The starting design is a 91-residue minibinder that lays its second and third helices against a mostly helical face of ribose-5-phosphate isomerase from Clostridiaceae.

Target sequence: MSIEEKYELIIRAICEVKGIEKDDIFTILKDNNCKYLLFLMMRKYKCNYTDRVKEKLNINNNRTINTNLKKAKEKFLINRDFRETYFEISNLVQNEIKKTGEKIS

Starting design: MEELIKAIMKKAKKPKKTKKKGKNKKNKDLIYELKIIQKIMMAIIEYLEEIMEKNGGDDDEADRRYNSLIRKLLSVFDGYTEPVERIIRSQ

Predicted complex (target, then binder):
Amino acid sequence: MSIEEKYELIIRAICEVKGIEKDDIFTILKDNNCKYLLFLMMRKYKCNYTDRVKEKLNINNNRTINTNLKKAKEKFLINRDFRETYFEISNLVQNEIKKTGEKIS
Amino acid sequence: MEELIKAIMKKAKKPKKTKKKGKNKKNKDLIYELKIIQKIMMAIIEYLEEIMEKNGGDDDEADRRYNSLIRKLLSVFDGYTEPVERIIRSQ
């Protein structure tokens, strides 16, 4: 699965779980909790920050990535509801990765 | 990993026989203990994240096992940290 496919899958999964209109990246970026979930999922699935992805996320430097990821990890550690949302999103992503693998083979 | 979790739980469950003292001193001791637990939890999470990042979602069974471990670990620590948060809020 390509980096772009992983990125789109992660966005879709966040929107599905959070009740956000499909692929509405602007709403994700405006809500800190959704943004933190995005950064955690990008790291989990090795979704590299290519120039195109950075442009879509309006990221001008790598320090922004590291700062948000650190804050996201701290929230994951402390907040039970945030963790449960993380696991719901992860489950959706894993299910789609498994379905894609079954279709190709 | 279960051995590490047991050691942390045993330390956290030891009763402290303290008479009622100034509210600030008891709260400082509890905040200090919370910070130690958070550091241990961060170290464990960072270790597990390194393993999961190497997987990258490729091994679905391994991914679900790591999610289960993290959920169980933090569920145990949630039970320890909530009383401390209530004390902080009551100030």
């Amino acid at each position: 699965m390509s980096i772009e496919e992983k990125y789109e899958l992660i966005i879709r999964a966040i929107c599905e779980v959070k009740g956000i209109e499909k692929d509405d990246i602007f709403t994700i970026l405006k809500d800190n909790n959704c943004k933190y979930l995005l950064f955690l999922m990008m790291r989990k699935y090795k979704c590299n920050y290519t120039d195109r992805v950075k442009e879509k996320l309006n990221i001008n430097n790598n320090r922004t990535i590291n700062t948000n990821l650190k804050k996201a990890k701290e929230k994951f550690l402390i907040n039970r509801d945030f963790r449960e949302t993380y696991f719901e999103i992860s489950n959706l992503v894993q299910n789609e990765i498994k379905k894609t693998g079954e279709k190709i083979s | 990993m279960e051995e590490l979790i047991k050691a942390i739980m045993k330390k956290a469950k030891k009763p402290k026989k303290t008479k009622k003292k100034g509210k600030n001193k008891k709260n400082k001791d509890l905040i200090y203990e919370l910070k130690i637990i958070q550091k241990i939890m961060m170290a464990i999470i960072e270790y597990l994240e390194e393993i999961m990042e190497k997987n990258g979602g490729d091994d679905d069974e391994a991914d679900r096992r790591y999610n289960s471990l993290i959920r169980k670990l933090l569920s145990v620590f949630d039970g320890y940290t909530e009383p401390v948060e209530r004390i902080i809020r009551s100030q």

Binder M42, I70 and L74 cover a hydrophobic patch formed by target F76 and L77. Around it, binder E49, E53, D63 and D78 pair with the target's lysines and arginines. Nothing here is measured in a lab: the structures are computed, and each effect is judged from the predicted interface. Every round mutates the reference, the best design so far.

Q: What does E49Q+G57A+E82Q+E85S do? Binder E49 forms a salt bridge with target K73, G57 hydrogen-bonds through its backbone to target Q94, and E82 and E85 have no lasting contact.

A: Predicted affinity is lower, so the reference stays. A57 keeps the backbone bond and meets target Y45, and Q82 bonds to the target's I78 backbone, but Q49 only grazes K73. Removing acids from a binder facing a basic surface may be the cost.

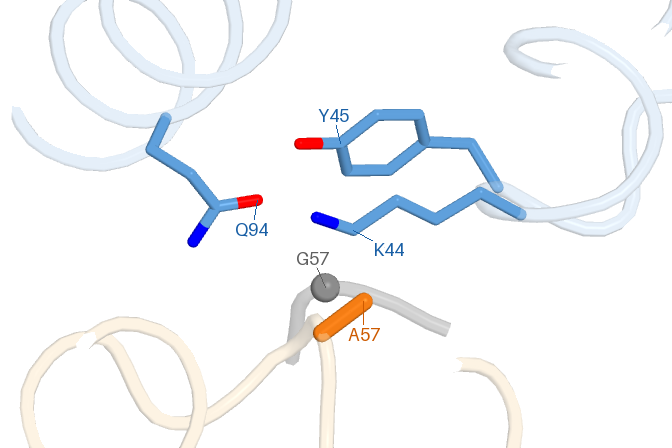
G57A near target K44, Y45 and Q94, with old side chains gray, new ones orange and target residues blue. Throughout, dashed lines are the polar contacts of just the one model drawn; the text counts only contacts that most of the models share.

Q: How does M42F+E49A+D63M+R64M fare? Binder M42 rests on target L77, E49 and D63 pair with target K73 and K44, and R64 hydrogen-bonds to target N91 and N95.

A: The predicted effect is strongly negative, and the binder cannot be placed reliably. Nonpolar replacements cannot make those salt bridges, a plausible cause, though no single mutation can be blamed.

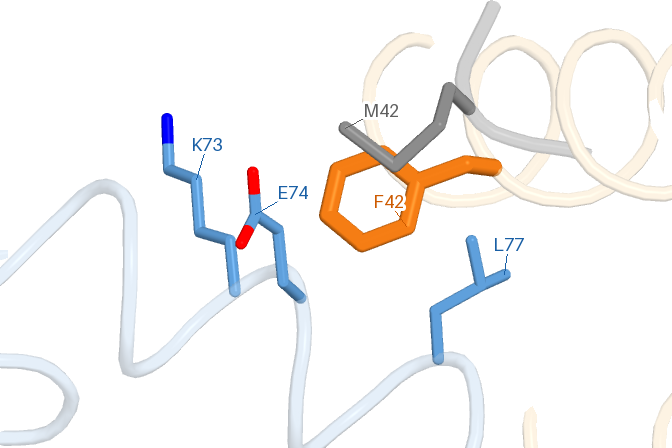
M42F overlaid on the reference pose, beside target K73, E74 and L77.

Q: What about K54Q+D60N+R64N? Binder K54's backbone bonds to target K46, D60 to target Q94, and R64 to target N91 and N95.

A: This is predicted to be harmful. Amides can still hydrogen-bond, but no dependable pose emerges to show what goes missing.

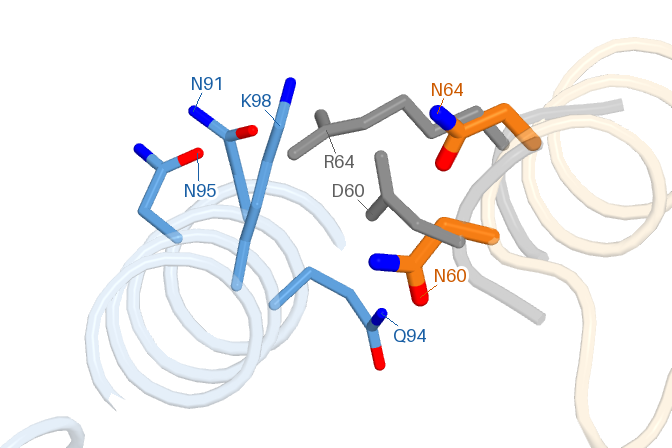
D60N+R64N overlaid on the reference pose, near target N91, Q94, N95 and K98.

Q: What follows from M41V+M42Q+L74V? Binder M41 brushes target L77, M42 lies against it, and L74 contacts target F76, L77 and R83.

A: Predicted affinity drops, and the binder's position becomes uncertain. Smaller or more polar side chains probably cover the hydrophobic patch less well.

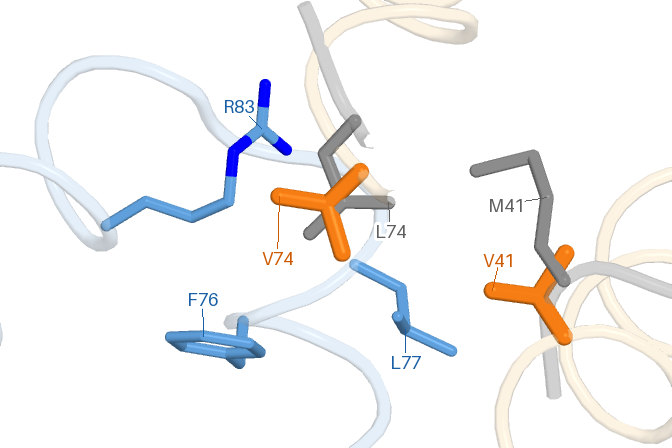
L74V+M41V with target F76, L77 and R83.

Q: And Q38V+E53Q+R71I+D78W? Binder Q38 has no regular partner, while E53 pairs with target R43, R71 with target E84, and D78 with target R80 and R83.

A: The set is predicted to be very harmful, with no convincing pose. Losing charge pairs along both helices at once is a likely reason.

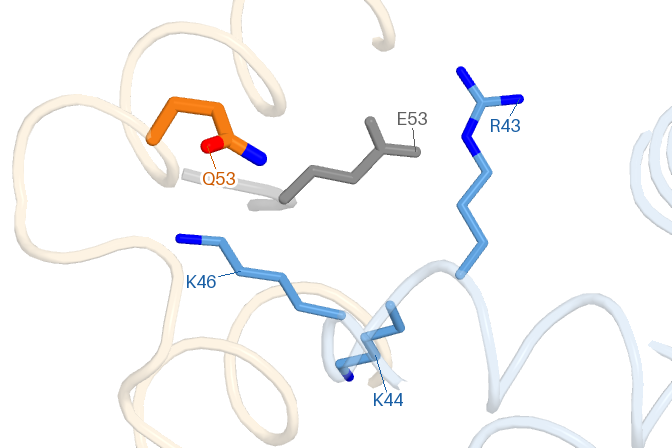
E53Q overlaid on the reference pose, near target R43, K44 and K46.

Q: What does M52H do alone? Binder M52 lightly touches target K44 and Y86.

A: Its predicted effect is negative, and the starting design remains the reference. H52 finds no stable partner and the binder shifts, separating E53 from target R43 and K54 from target K46. The cost seems to lie in those neighbouring losses.

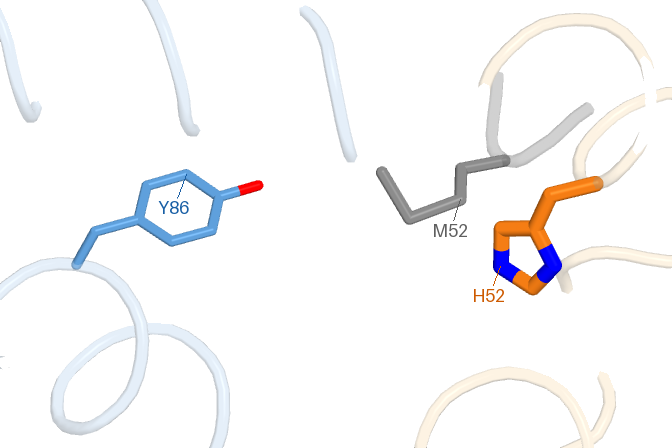
M52H beside target Y86.

Q: What happens with E46D+M52H+E53Q+F77Y? Binder E46 and F77 make no sustained contact, M52 skims target K44 and Y86, and E53 pairs with target R43.

A: Predicted affinity is higher, and this becomes the reference. D46 forms a salt bridge with target K73, Q53 bonds to the target's R43 backbone and to K46, and binder Y77 and Q38 settle on target L77. These gains may outweigh the lost E53 salt bridge. M52H, unfavorable alone, is carried forward too, so its effect either depends on its neighbours or is masked by them.

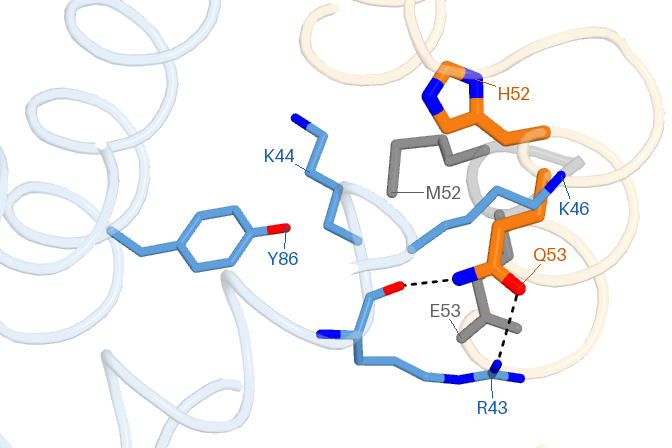
E53Q+M52H among target R43, K44, K46 and Y86.

Q: How does E49Y+D58F+Y77K compare? In the new reference, binder E49 pairs with target R43 and K73, D58 pairs with target K6, and Y77 lies on target L77.

A: The mutations are predicted to be harmful and are dropped. Y49 leans on target K73 and F76, and F58 on target K46, but neither can form a salt bridge. K77 sits near target R83, where repulsion is likely, and binder Q38 and M41 leave target L77.

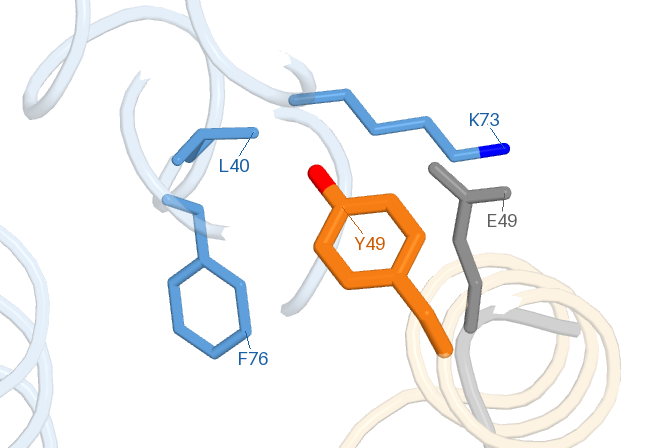
E49Y with target L40, K73 and F76, the earlier binder overlaid on the new pose.

Q: What is the effect of I70V? Binder I70 sits against target F76 and F87.

A: It is predicted to be harmless, without displacing the reference. Valine still reaches both rings, which suggests some latitude in size here.

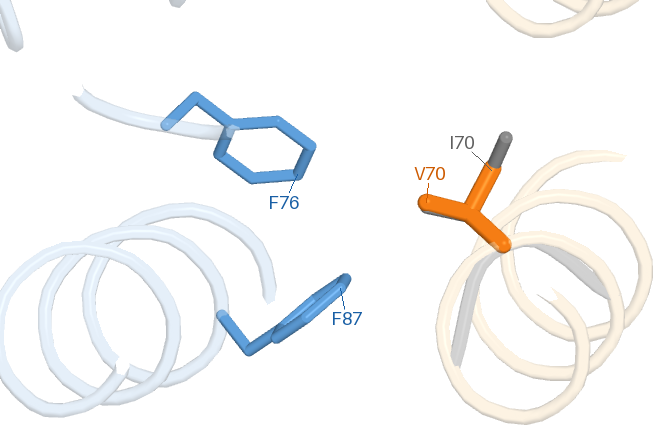
I70V against target F76 and F87.

Q: Where does M42R+E49Y+R64S lead? Binder M42 spans target K73, E74 and L77, E49 pairs with target R43 and K73, and R64 bonds to target N91 and N95.

A: Predicted affinity falls. R42 retains only target L77, S64 just reaches target Q94, and Y49 trades salt bridges for packing and a bond to the target's R43 backbone. Every variant lacking the acid at 49 has fared worse, though always with other mutations present.

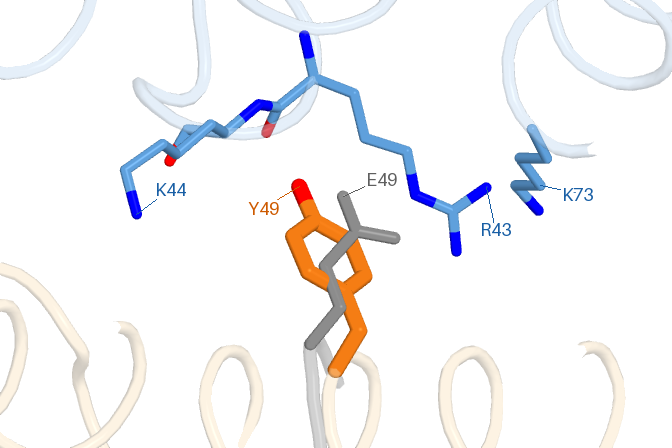
E49Y near target R43, K44 and K73.

Q: What does G56P do? Binder G56 lies in the loop between the interface helices, with no persistent target contact.

A: The predicted effect is positive, and P56 joins the reference. Proline itself only grazes target K46, but binder N55 gains a backbone bond to that lysine, and L74 gains contact with target L77. Proline restricts the backbone, so it may hold the loop in a useful shape.

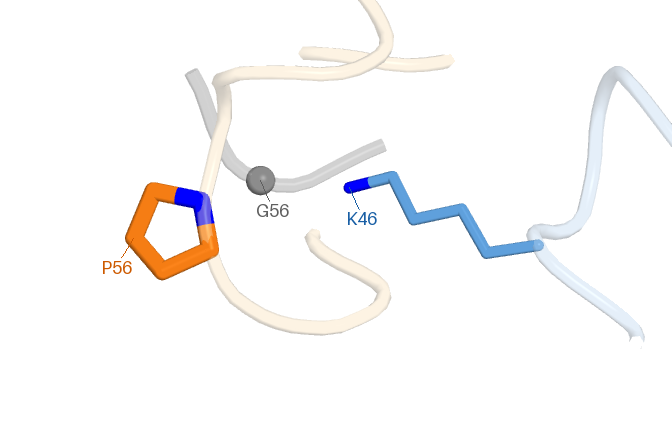
G56P beside target K46.

Q: What about reversing a charge with R64E? Binder R64 now sits close to the similarly charged target K98.

A: Predicted affinity is essentially unchanged, and R64 stays. E64 finds no regular partner, while binder D60 loses contacts with target Q94 and K98. Any relief from repulsion may be offset by those losses.

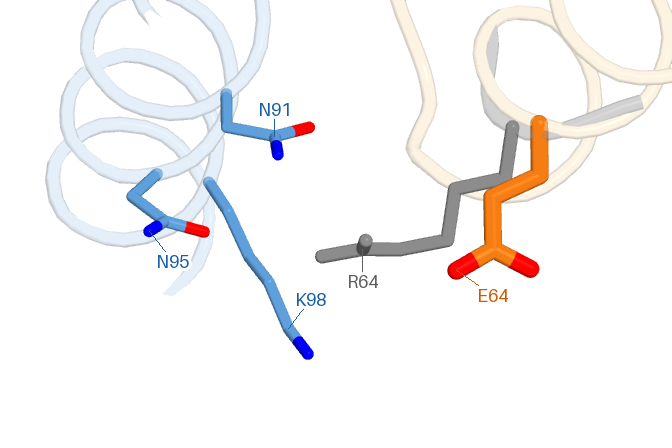
R64E near target N91, N95 and K98.

Q: How does L74D fare? Binder L74 nestles among target F76, L77, R83 and F87.

A: It is predicted to be severely harmful, leaving no reliable pose. Despite the nearby arginine, this site is mostly hydrophobic, and aspartate would both remove packing and bury a charge. As a lone mutation, it gives the clearest evidence for a key position.

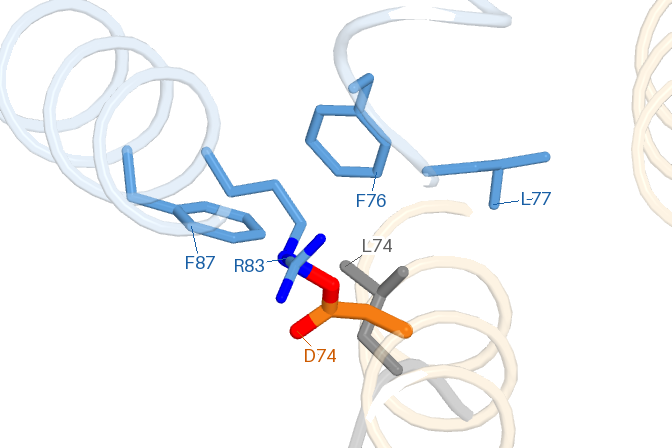
L74D among target F76, L77, R83 and F87.

Q: What comes of H52W+P56Y+N67V+R71Y? Binder H52 and P56 make glancing contacts around target K44 and K46, N67 hydrogen-bonds to target K44 and S90, and both N67 and R71 touch target F87.

A: Predicted affinity is much lower. V67 and Y71 still meet F87, but valine cannot make asparagine's side-chain bonds, and the larger rings at 52 and 56 add no firm contact. The N55 bond to target K46 and the E49 salt bridge to target K73 also vanish, suggesting that a wider polar network is disturbed.

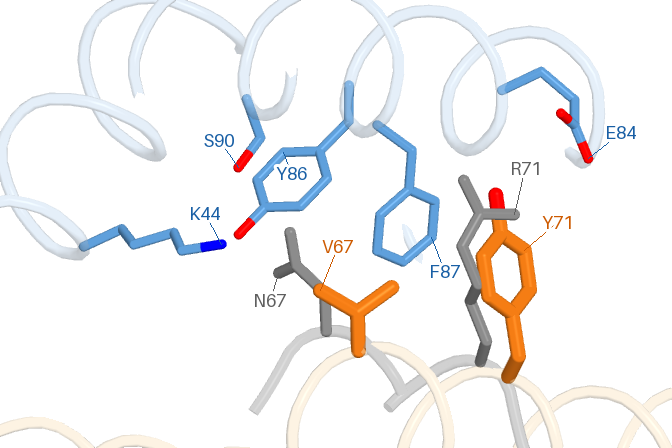
N67V+R71Y facing target K44, E84, Y86, F87 and S90.

Q: What does the conservative set E49D+I70L+E82D do? Binder E49 pairs with target R43 and K73, I70 contacts target F76 and F87, and E82 is just within reach of target R80.

A: It is predicted to be helpful and becomes the reference. D49 keeps its salt bridges and adds packing against K73, L70 keeps the aromatic contacts, and D82 forms a salt bridge with R80. Binder I45 also meets target L77. Preserving chemistry while adjusting shape seems to refine the fit, although the credit cannot be divided.

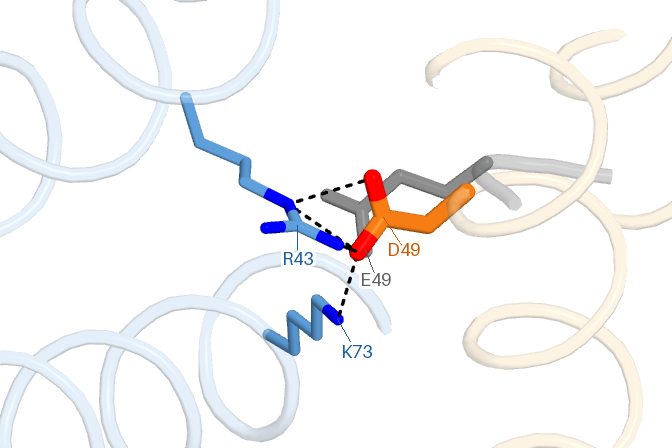
E49D with target R43 and K73.

Q: And M42L? Binder M42 lies across target K73, E74 and L77.

A: The predicted effect is neutral, so M42 stays. Leucine touches the same residues, suggesting that either hydrophobic side chain serves.

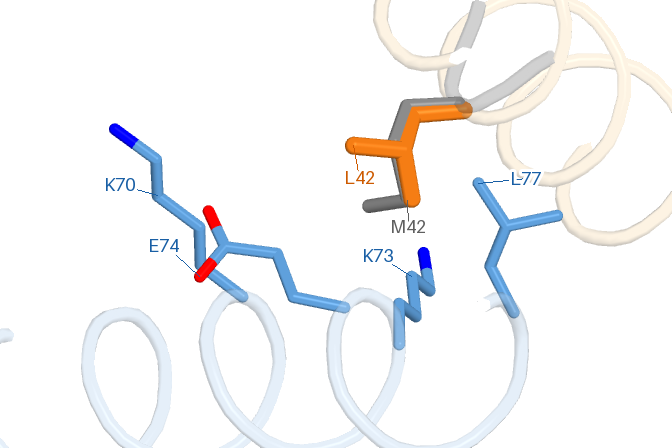
M42L near target K70, K73, E74 and L77.

The best design overall carries E46D+E49D+M52H+E53Q+G56P+I70L+F77Y+E82D. Its interface is confidently modelled, and its predicted affinity is far higher than that of the starting design.

Final design: MEELIKAIMKKAKKPKKTKKKGKNKKNKDLIYELKIIQKIMMAIIDYLDEIHQKNPGDDDEADRRYNSLLRKLLSVYDGYTDPVERIIRSQ

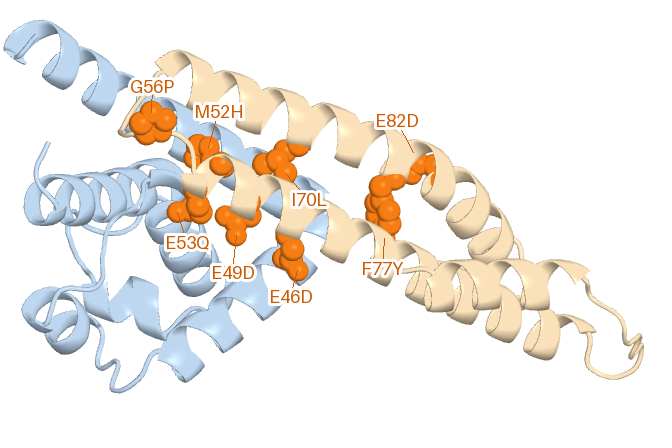
The final complex, with the target pale blue, the binder pale orange and side chains that differ from the start as orange spheres.

For this target, the predictions favor hydrophobic cover over target F76, L77 and F87. That means leucine at binder 74 above all, methionine or leucine at 42, and an aliphatic side chain at 70, with Y77 alongside. They also favor a border of acids: binder 46 and 49 facing target K73 and R43, 63 facing target K44, and 78 and 82 around target R80 and R83. Binder N67 supplies hydrogen bonds, and proline suits loop position 56, while 64 tolerates either charge. Most evidence for the polar positions comes from combined mutations and is less certain. The predictions argue against placing a charge at 74, thinning the hydrophobic cover, or exchanging salt bridges and hydrogen bonds for nonpolar bulk.